A tyrosine on a loop of the target, a DUF2442 domain-containing protein from Gammaproteobacteria, offers a binder both an aromatic face and a hydroxyl group. Nearby lie a hydrophobic patch and a strand with backbone groups free to hydrogen-bond. The binder is a nanobody, numbered sequentially along its chain rather than by an antibody scheme. All structures and binding effects described here are computed, and none has been measured.

Target sequence: MVITVKAAKYLENYRLSLVFDSGESGHVDLQDLVFKYDAASPLRDINYFKTFRLDEWATVIWDCGFDVSPETLYERATGKRVNWLQ

Starting nanobody: QVQLQESGGGLVQPGGSLRLSCAASGFTVSKAVMGWFRQAPGKEREFVAASSWRRGRTNYADSVKGRFTISTDNAKNTVYLQMNSLNSGDTAVYYCAAILGVDFSDLRGPPYDYWGQGTQVTVSS

The tyrosine is the target's Y37, and the binder's CDR3 gathers around it with V102, F104, P110, P111 and D113. In the same loop, the backbones of G101, D103 and S105 hydrogen-bond to those of the target's S69, D67 and G65. The binder's K31 in CDR1 and R55 and R57 in CDR2 form salt bridges with target acids. Each trial edits the reference, the best design so far, and is compared with it.

Trial 1 combines V102M, D103I and D113W in CDR3 and gives a large predicted loss. In the reference, V102 rests against the target's L33, Y37, F66 and V68, D103 pairs with the backbone of D67, and D113 engages K36 and Y37. The variant cannot be placed reliably on the target, so its contacts are unknown and no single edit can be blamed.

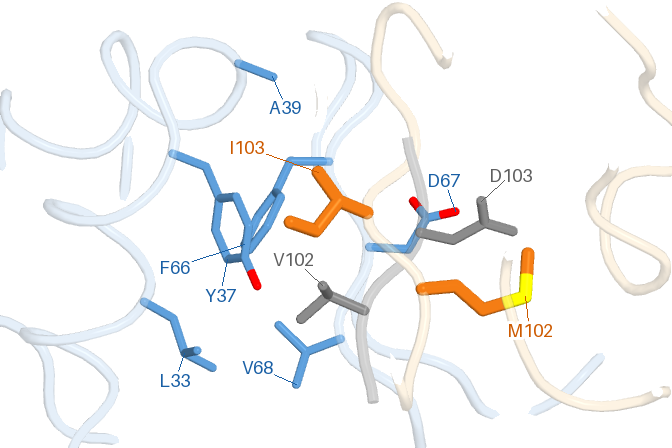
V102M and D103I laid onto the earlier design's pose near the target's Y37, F66 and D67, with old side chains gray, new ones orange and target residues blue. Only one of the repeated predictions is pictured each time, with dashes for its possible hydrogen bonds; the description keeps to bonds found in a majority of the models.

Trial 2, with K31Q, V102L and D103L, is a much poorer predicted binder. Glutamine lacks the charge with which K31 pairs with the target's E71, while the leucines reshape the middle of CDR3. Again no dependable complex emerges to separate these effects.

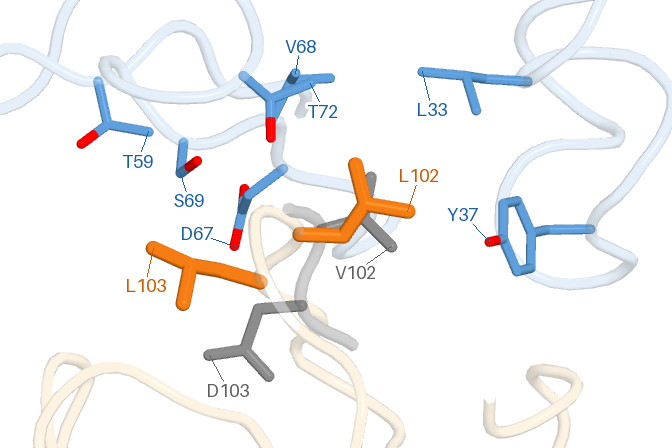
V102L and D103L beside the target's L33, Y37, D67 and V68.

In trial 3, R55N is predicted to weaken binding greatly. The binder's arginine forms salt bridges with the target's D55 and D67, whereas the short, neutral asparagine keeps no lasting contact. The binder's neighboring R54 takes over both bridges without rescuing the design, which suggests that the placement of the charge matters.

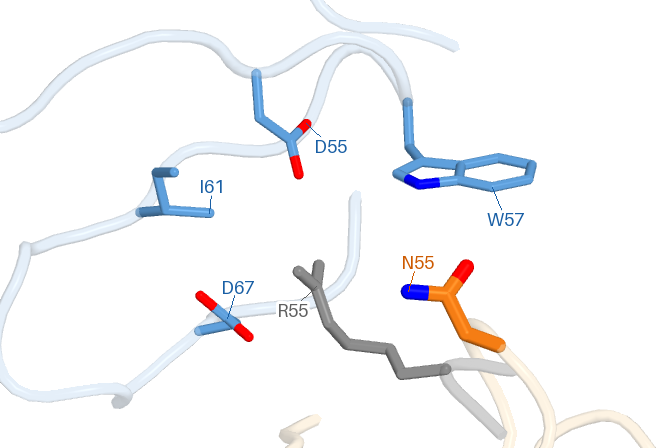
R55N with the target's D55, W57, I61 and D67.

Trial 4 makes F104T, which is predicted to be tolerated, with no clear change, and the reference stands. Phenylalanine covers the target's Y37, A39 and F66, while threonine only grazes A39, G65 and F66. The binder's I99 and P111 gain contact with the target's Y37 and K36 respectively, perhaps making up for the missing ring.

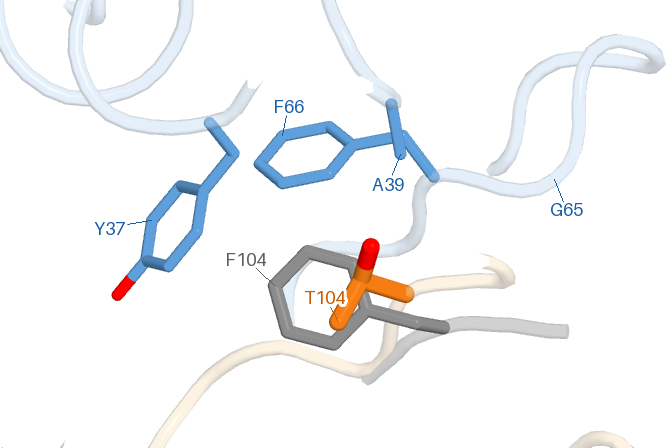
F104T facing the target's Y37, A39, G65 and F66.

K31N, in trial 5, brings a predicted loss. The salt bridge to the target's E71 becomes a neutral hydrogen bond, probably a poorer match for a carboxylate. Elsewhere, the binder's R55 no longer lies against the target's D67, and G101 loses its hydrogen bond to T72.

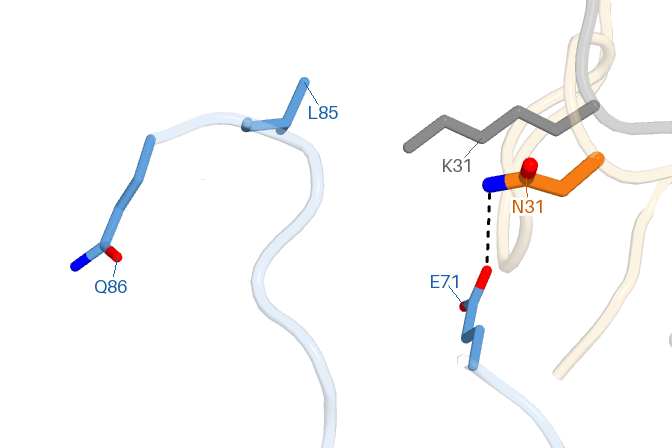
K31N near the target's E71, L85 and Q86.

Trial 6 tests D103I alone, and the edit is predicted to be severely damaging. D103 sits close to the target's D67, so removing its like charge might seem helpful, yet the variant has no reliable bound arrangement. The old contacts do not explain this, since isoleucine could make the same backbone hydrogen bond. Aspartate may help shape the loop, and this loss could also underlie trials 1 and 2.

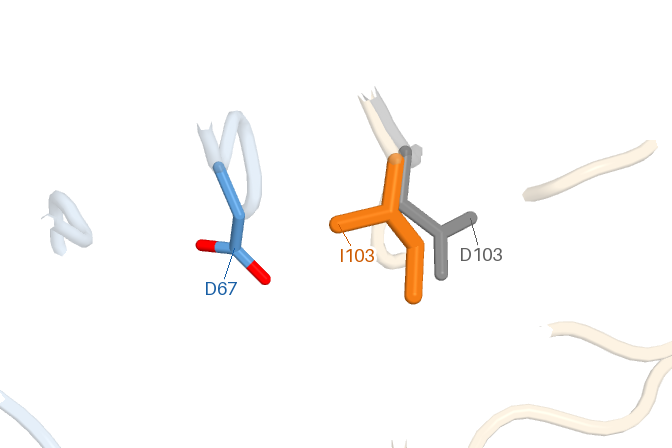
D103I opposite the target's D67.

Trial 7 joins R54K, F104W and P110L, for a large predicted loss. In the reference, R54 only brushes the target's P70, while F104 and P110 both lean on Y37. A bigger ring might crowd that surface, and losing proline might loosen CDR3, but the model is too uncertain to say.

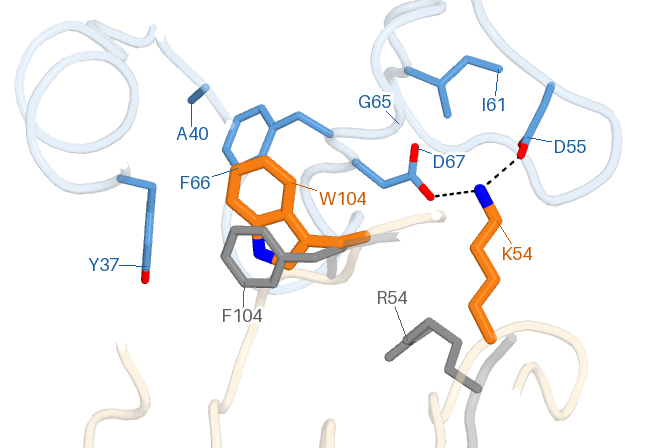
F104W and R54K with the target's Y37, D55, F66 and D67.

In trial 8, V102I, F104L and P111I together are predicted to strengthen binding, and the variant becomes the reference. L104 retains phenylalanine's contacts with the target's Y37, A39 and F66. I102 keeps Y37 and F66 but loses L33 and V68, and I111 gives up proline's hold on Y37. The binder's I99 now meets Y37, and R54 reaches the target's D55 and D67. The benefit may come from this wider resettling, and no one edit can claim it.

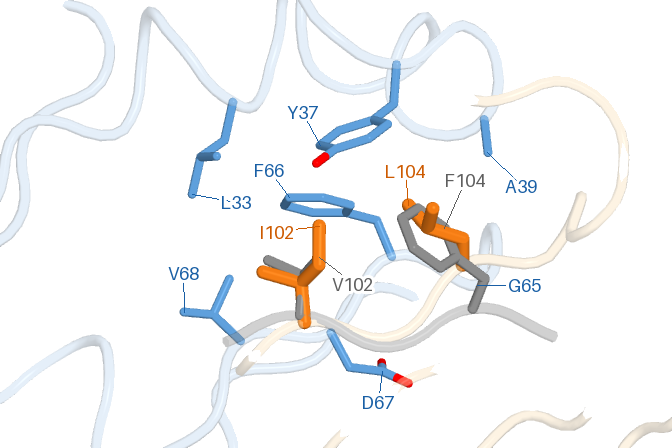
V102I and F104L among the target's L33, Y37, A39, F66 and V68.

Trial 9 introduces T28L in CDR1, which is predicted to be advantageous and is carried forward. Threonine scarcely reaches the target's W84, whereas leucine settles against it. The longer, nonpolar side chain plausibly buries more of the tryptophan's surface.

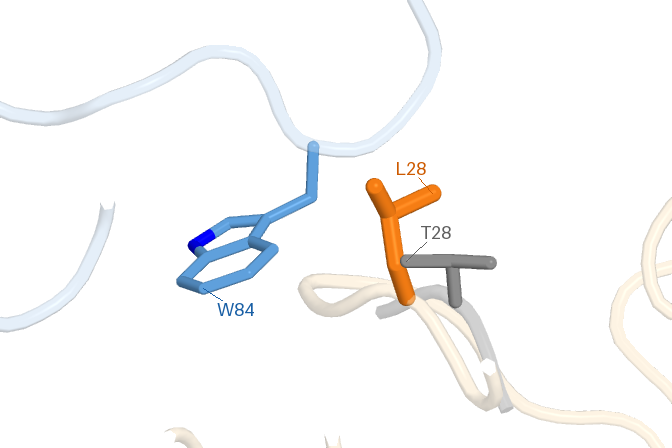
T28L next to the target's W84.

G101V, L104I and D113E make trial 10 a far poorer predicted binder. V101 adds contact with the target's L33 and T72 and stays bonded to S69, but drops the hydrogen bond to T72. I104 loses Y37, and E113 forfeits both the K36 salt bridge and the Y37 hydrogen bond. Further away, the binder's L28 leaves W84 and its R54 leaves the target's D55 and T59. New bonds from the binder's R55 to D55 and L100 to S69 apparently cannot compensate.

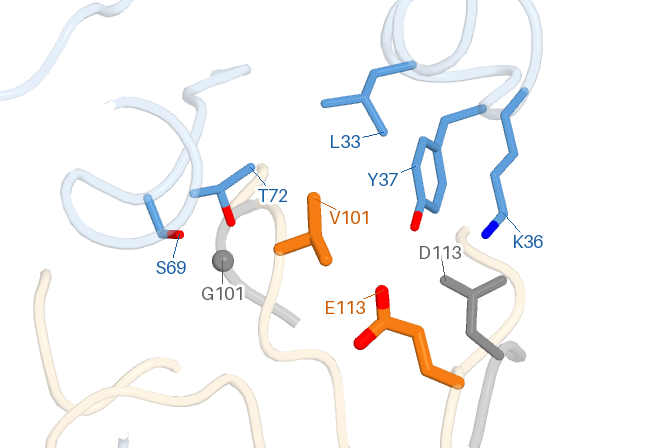
G101V and D113E with the target's L33, K36, Y37, S69 and T72.

Trial 11 applies R57N, L100N and D113L, which together are predicted to weaken binding sharply. By now the binder's R57 has no persistent contact and L100 only skims the target's T72. Losing the bonds from D113 to K36 and Y37 is therefore the obvious suspect, but the edits are not separated and the variant has no trustworthy placement.

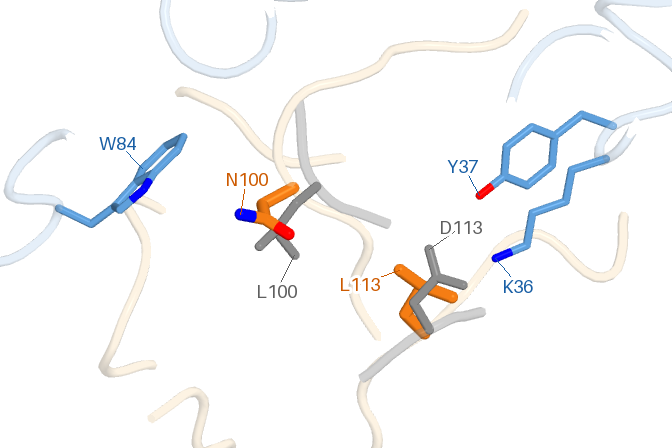
D113L and L100N with the target's K36, Y37 and W84.

Trial 12 combines L28T, I99K and I102P, and the predicted loss is large. These edits take leucine away from the target's W84, put a charge where I99 meets Y37, and place proline in the stretch of CDR3 that pairs with the target's backbone. Any of them could contribute, and the bound geometry is unresolved.

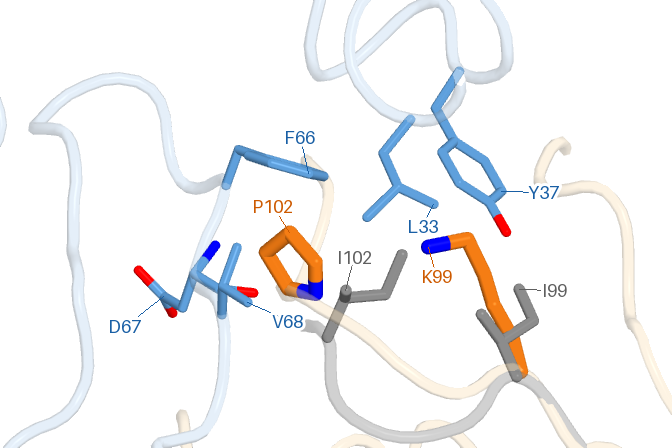
I102P and I99K laid onto the earlier design's pose, near the target's Y37, F66 and V68.

In trial 13, L28F, R54W and P110L are predicted to be highly damaging. Aromatic rings replace the leucine at the target's W84 and the arginine that spans the target's D55, T59, I61 and D67, while the proline beside Y37 is removed. No convincing complex results. P110L also appears in trial 7, but is not tested alone.

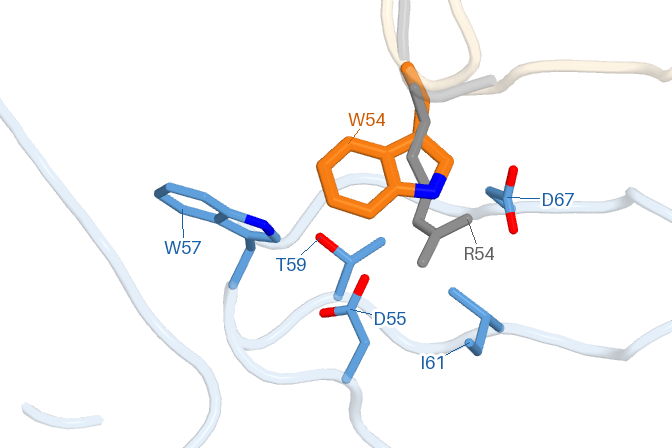
R54W with the target's D55, W57, T59, I61 and D67.

Trial 14 makes R54L, which leaves predicted binding about the same and is not adopted. Leucine gives up the salt bridge to the target's D55 and the contact with I61, but still lies against T59 and D67. The charge at binder position 54 thus appears dispensable here.

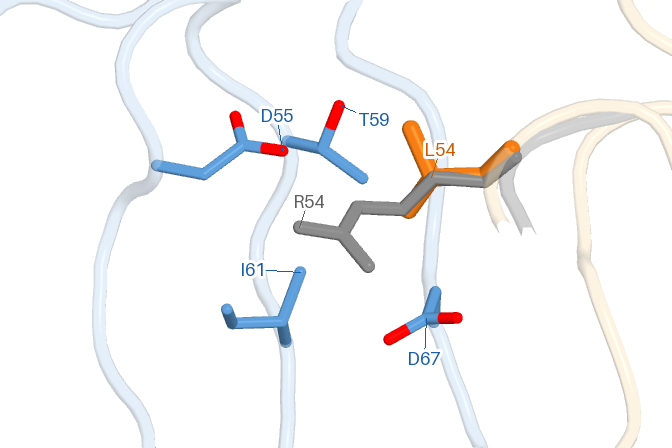
R54L beside the target's D55, T59, I61 and D67.

Trial 15 combines V33I, R54L and I111P for a predicted gain, and all three are kept. Binder position 33 has no stable contact before or after, and L54 behaves as in trial 14. The restored P111 sits against the target's Y37, which isoleucine hardly reaches, although D113 loses its hydrogen bond to that tyrosine. Proline's return is a plausible source of the gain, but it is not isolated.

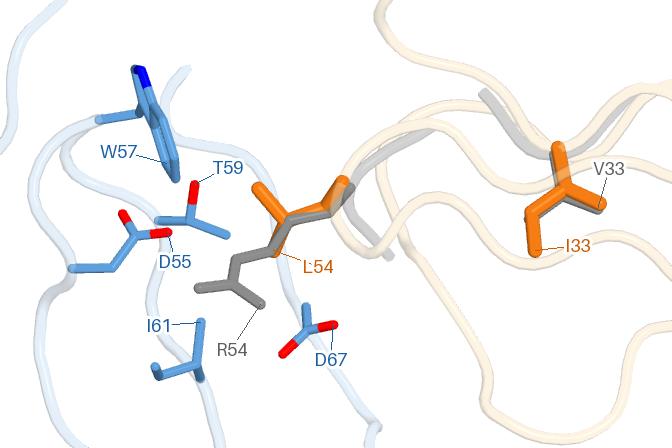
R54L and V33I with the target's D55, W57, T59, I61 and D67.

L104V, in trial 16, is predicted to weaken binding severely. Valine keeps the target's A39 and F66 but falls short of Y37, and the binder's I102 loses a contact with V68 that it has in this reference. Shorter reach may matter, yet the similarly sized threonine is tolerated in trial 4, on a different background, so the contacts explain this only in part.

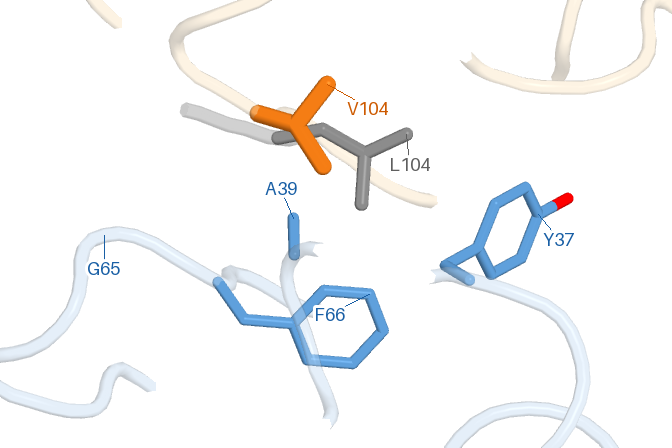
L104V facing the target's Y37, A39, G65 and F66.

The best design overall comes from trial 15 and differs from the start by T28L, V33I, R54L, V102I and F104L. It is a far better predicted binder, and its interface is modelled with confidence.

Final nanobody: QVQLQESGGGLVQPGGSLRLSCAASGFLVSKAIMGWFRQAPGKEREFVAASSWLRGRTNYADSVKGRFTISTDNAKNTVYLQMNSLNSGDTAVYYCAAILGIDLSDLRGPPYDYWGQGTQVTVSS

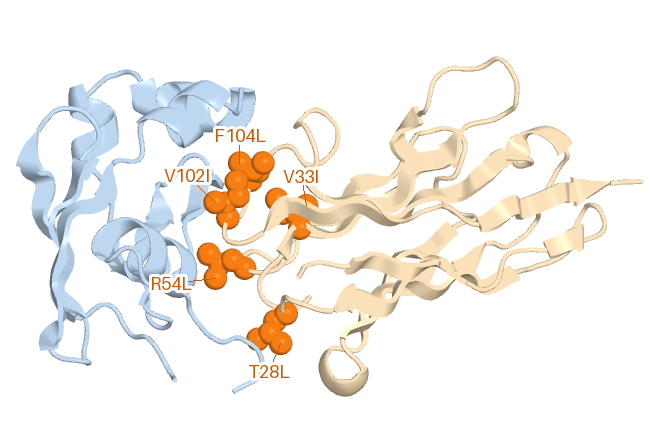
The whole final complex, with the target pale blue, the binder pale orange and side chains that differ from the start as orange spheres.

The predictions favor a binder that surrounds the target's Y37 and the adjoining A39, F66 and V68 with nonpolar side chains: isoleucine at 99 and 102, leucine at 104 and proline at 110 and 111. They favor G101 and D103 for the backbone pairing with the target's S69 and D67, and leucine at 28 against W84. The preferred charges are the binder's K31 opposite E71, R55 opposite D67 and, less certainly, D113 opposite K36. Binder position 54 accepts either arginine or leucine.

The clearest edits to avoid, each a predicted loss on its own, are asparagine at 31 or 55, isoleucine at 103 and, in the final design, valine at 104. Tryptophan at 54, 104 or 113, proline at 102 and leucine at 110 appear only in combinations predicted to be damaging, so the case against each is weaker.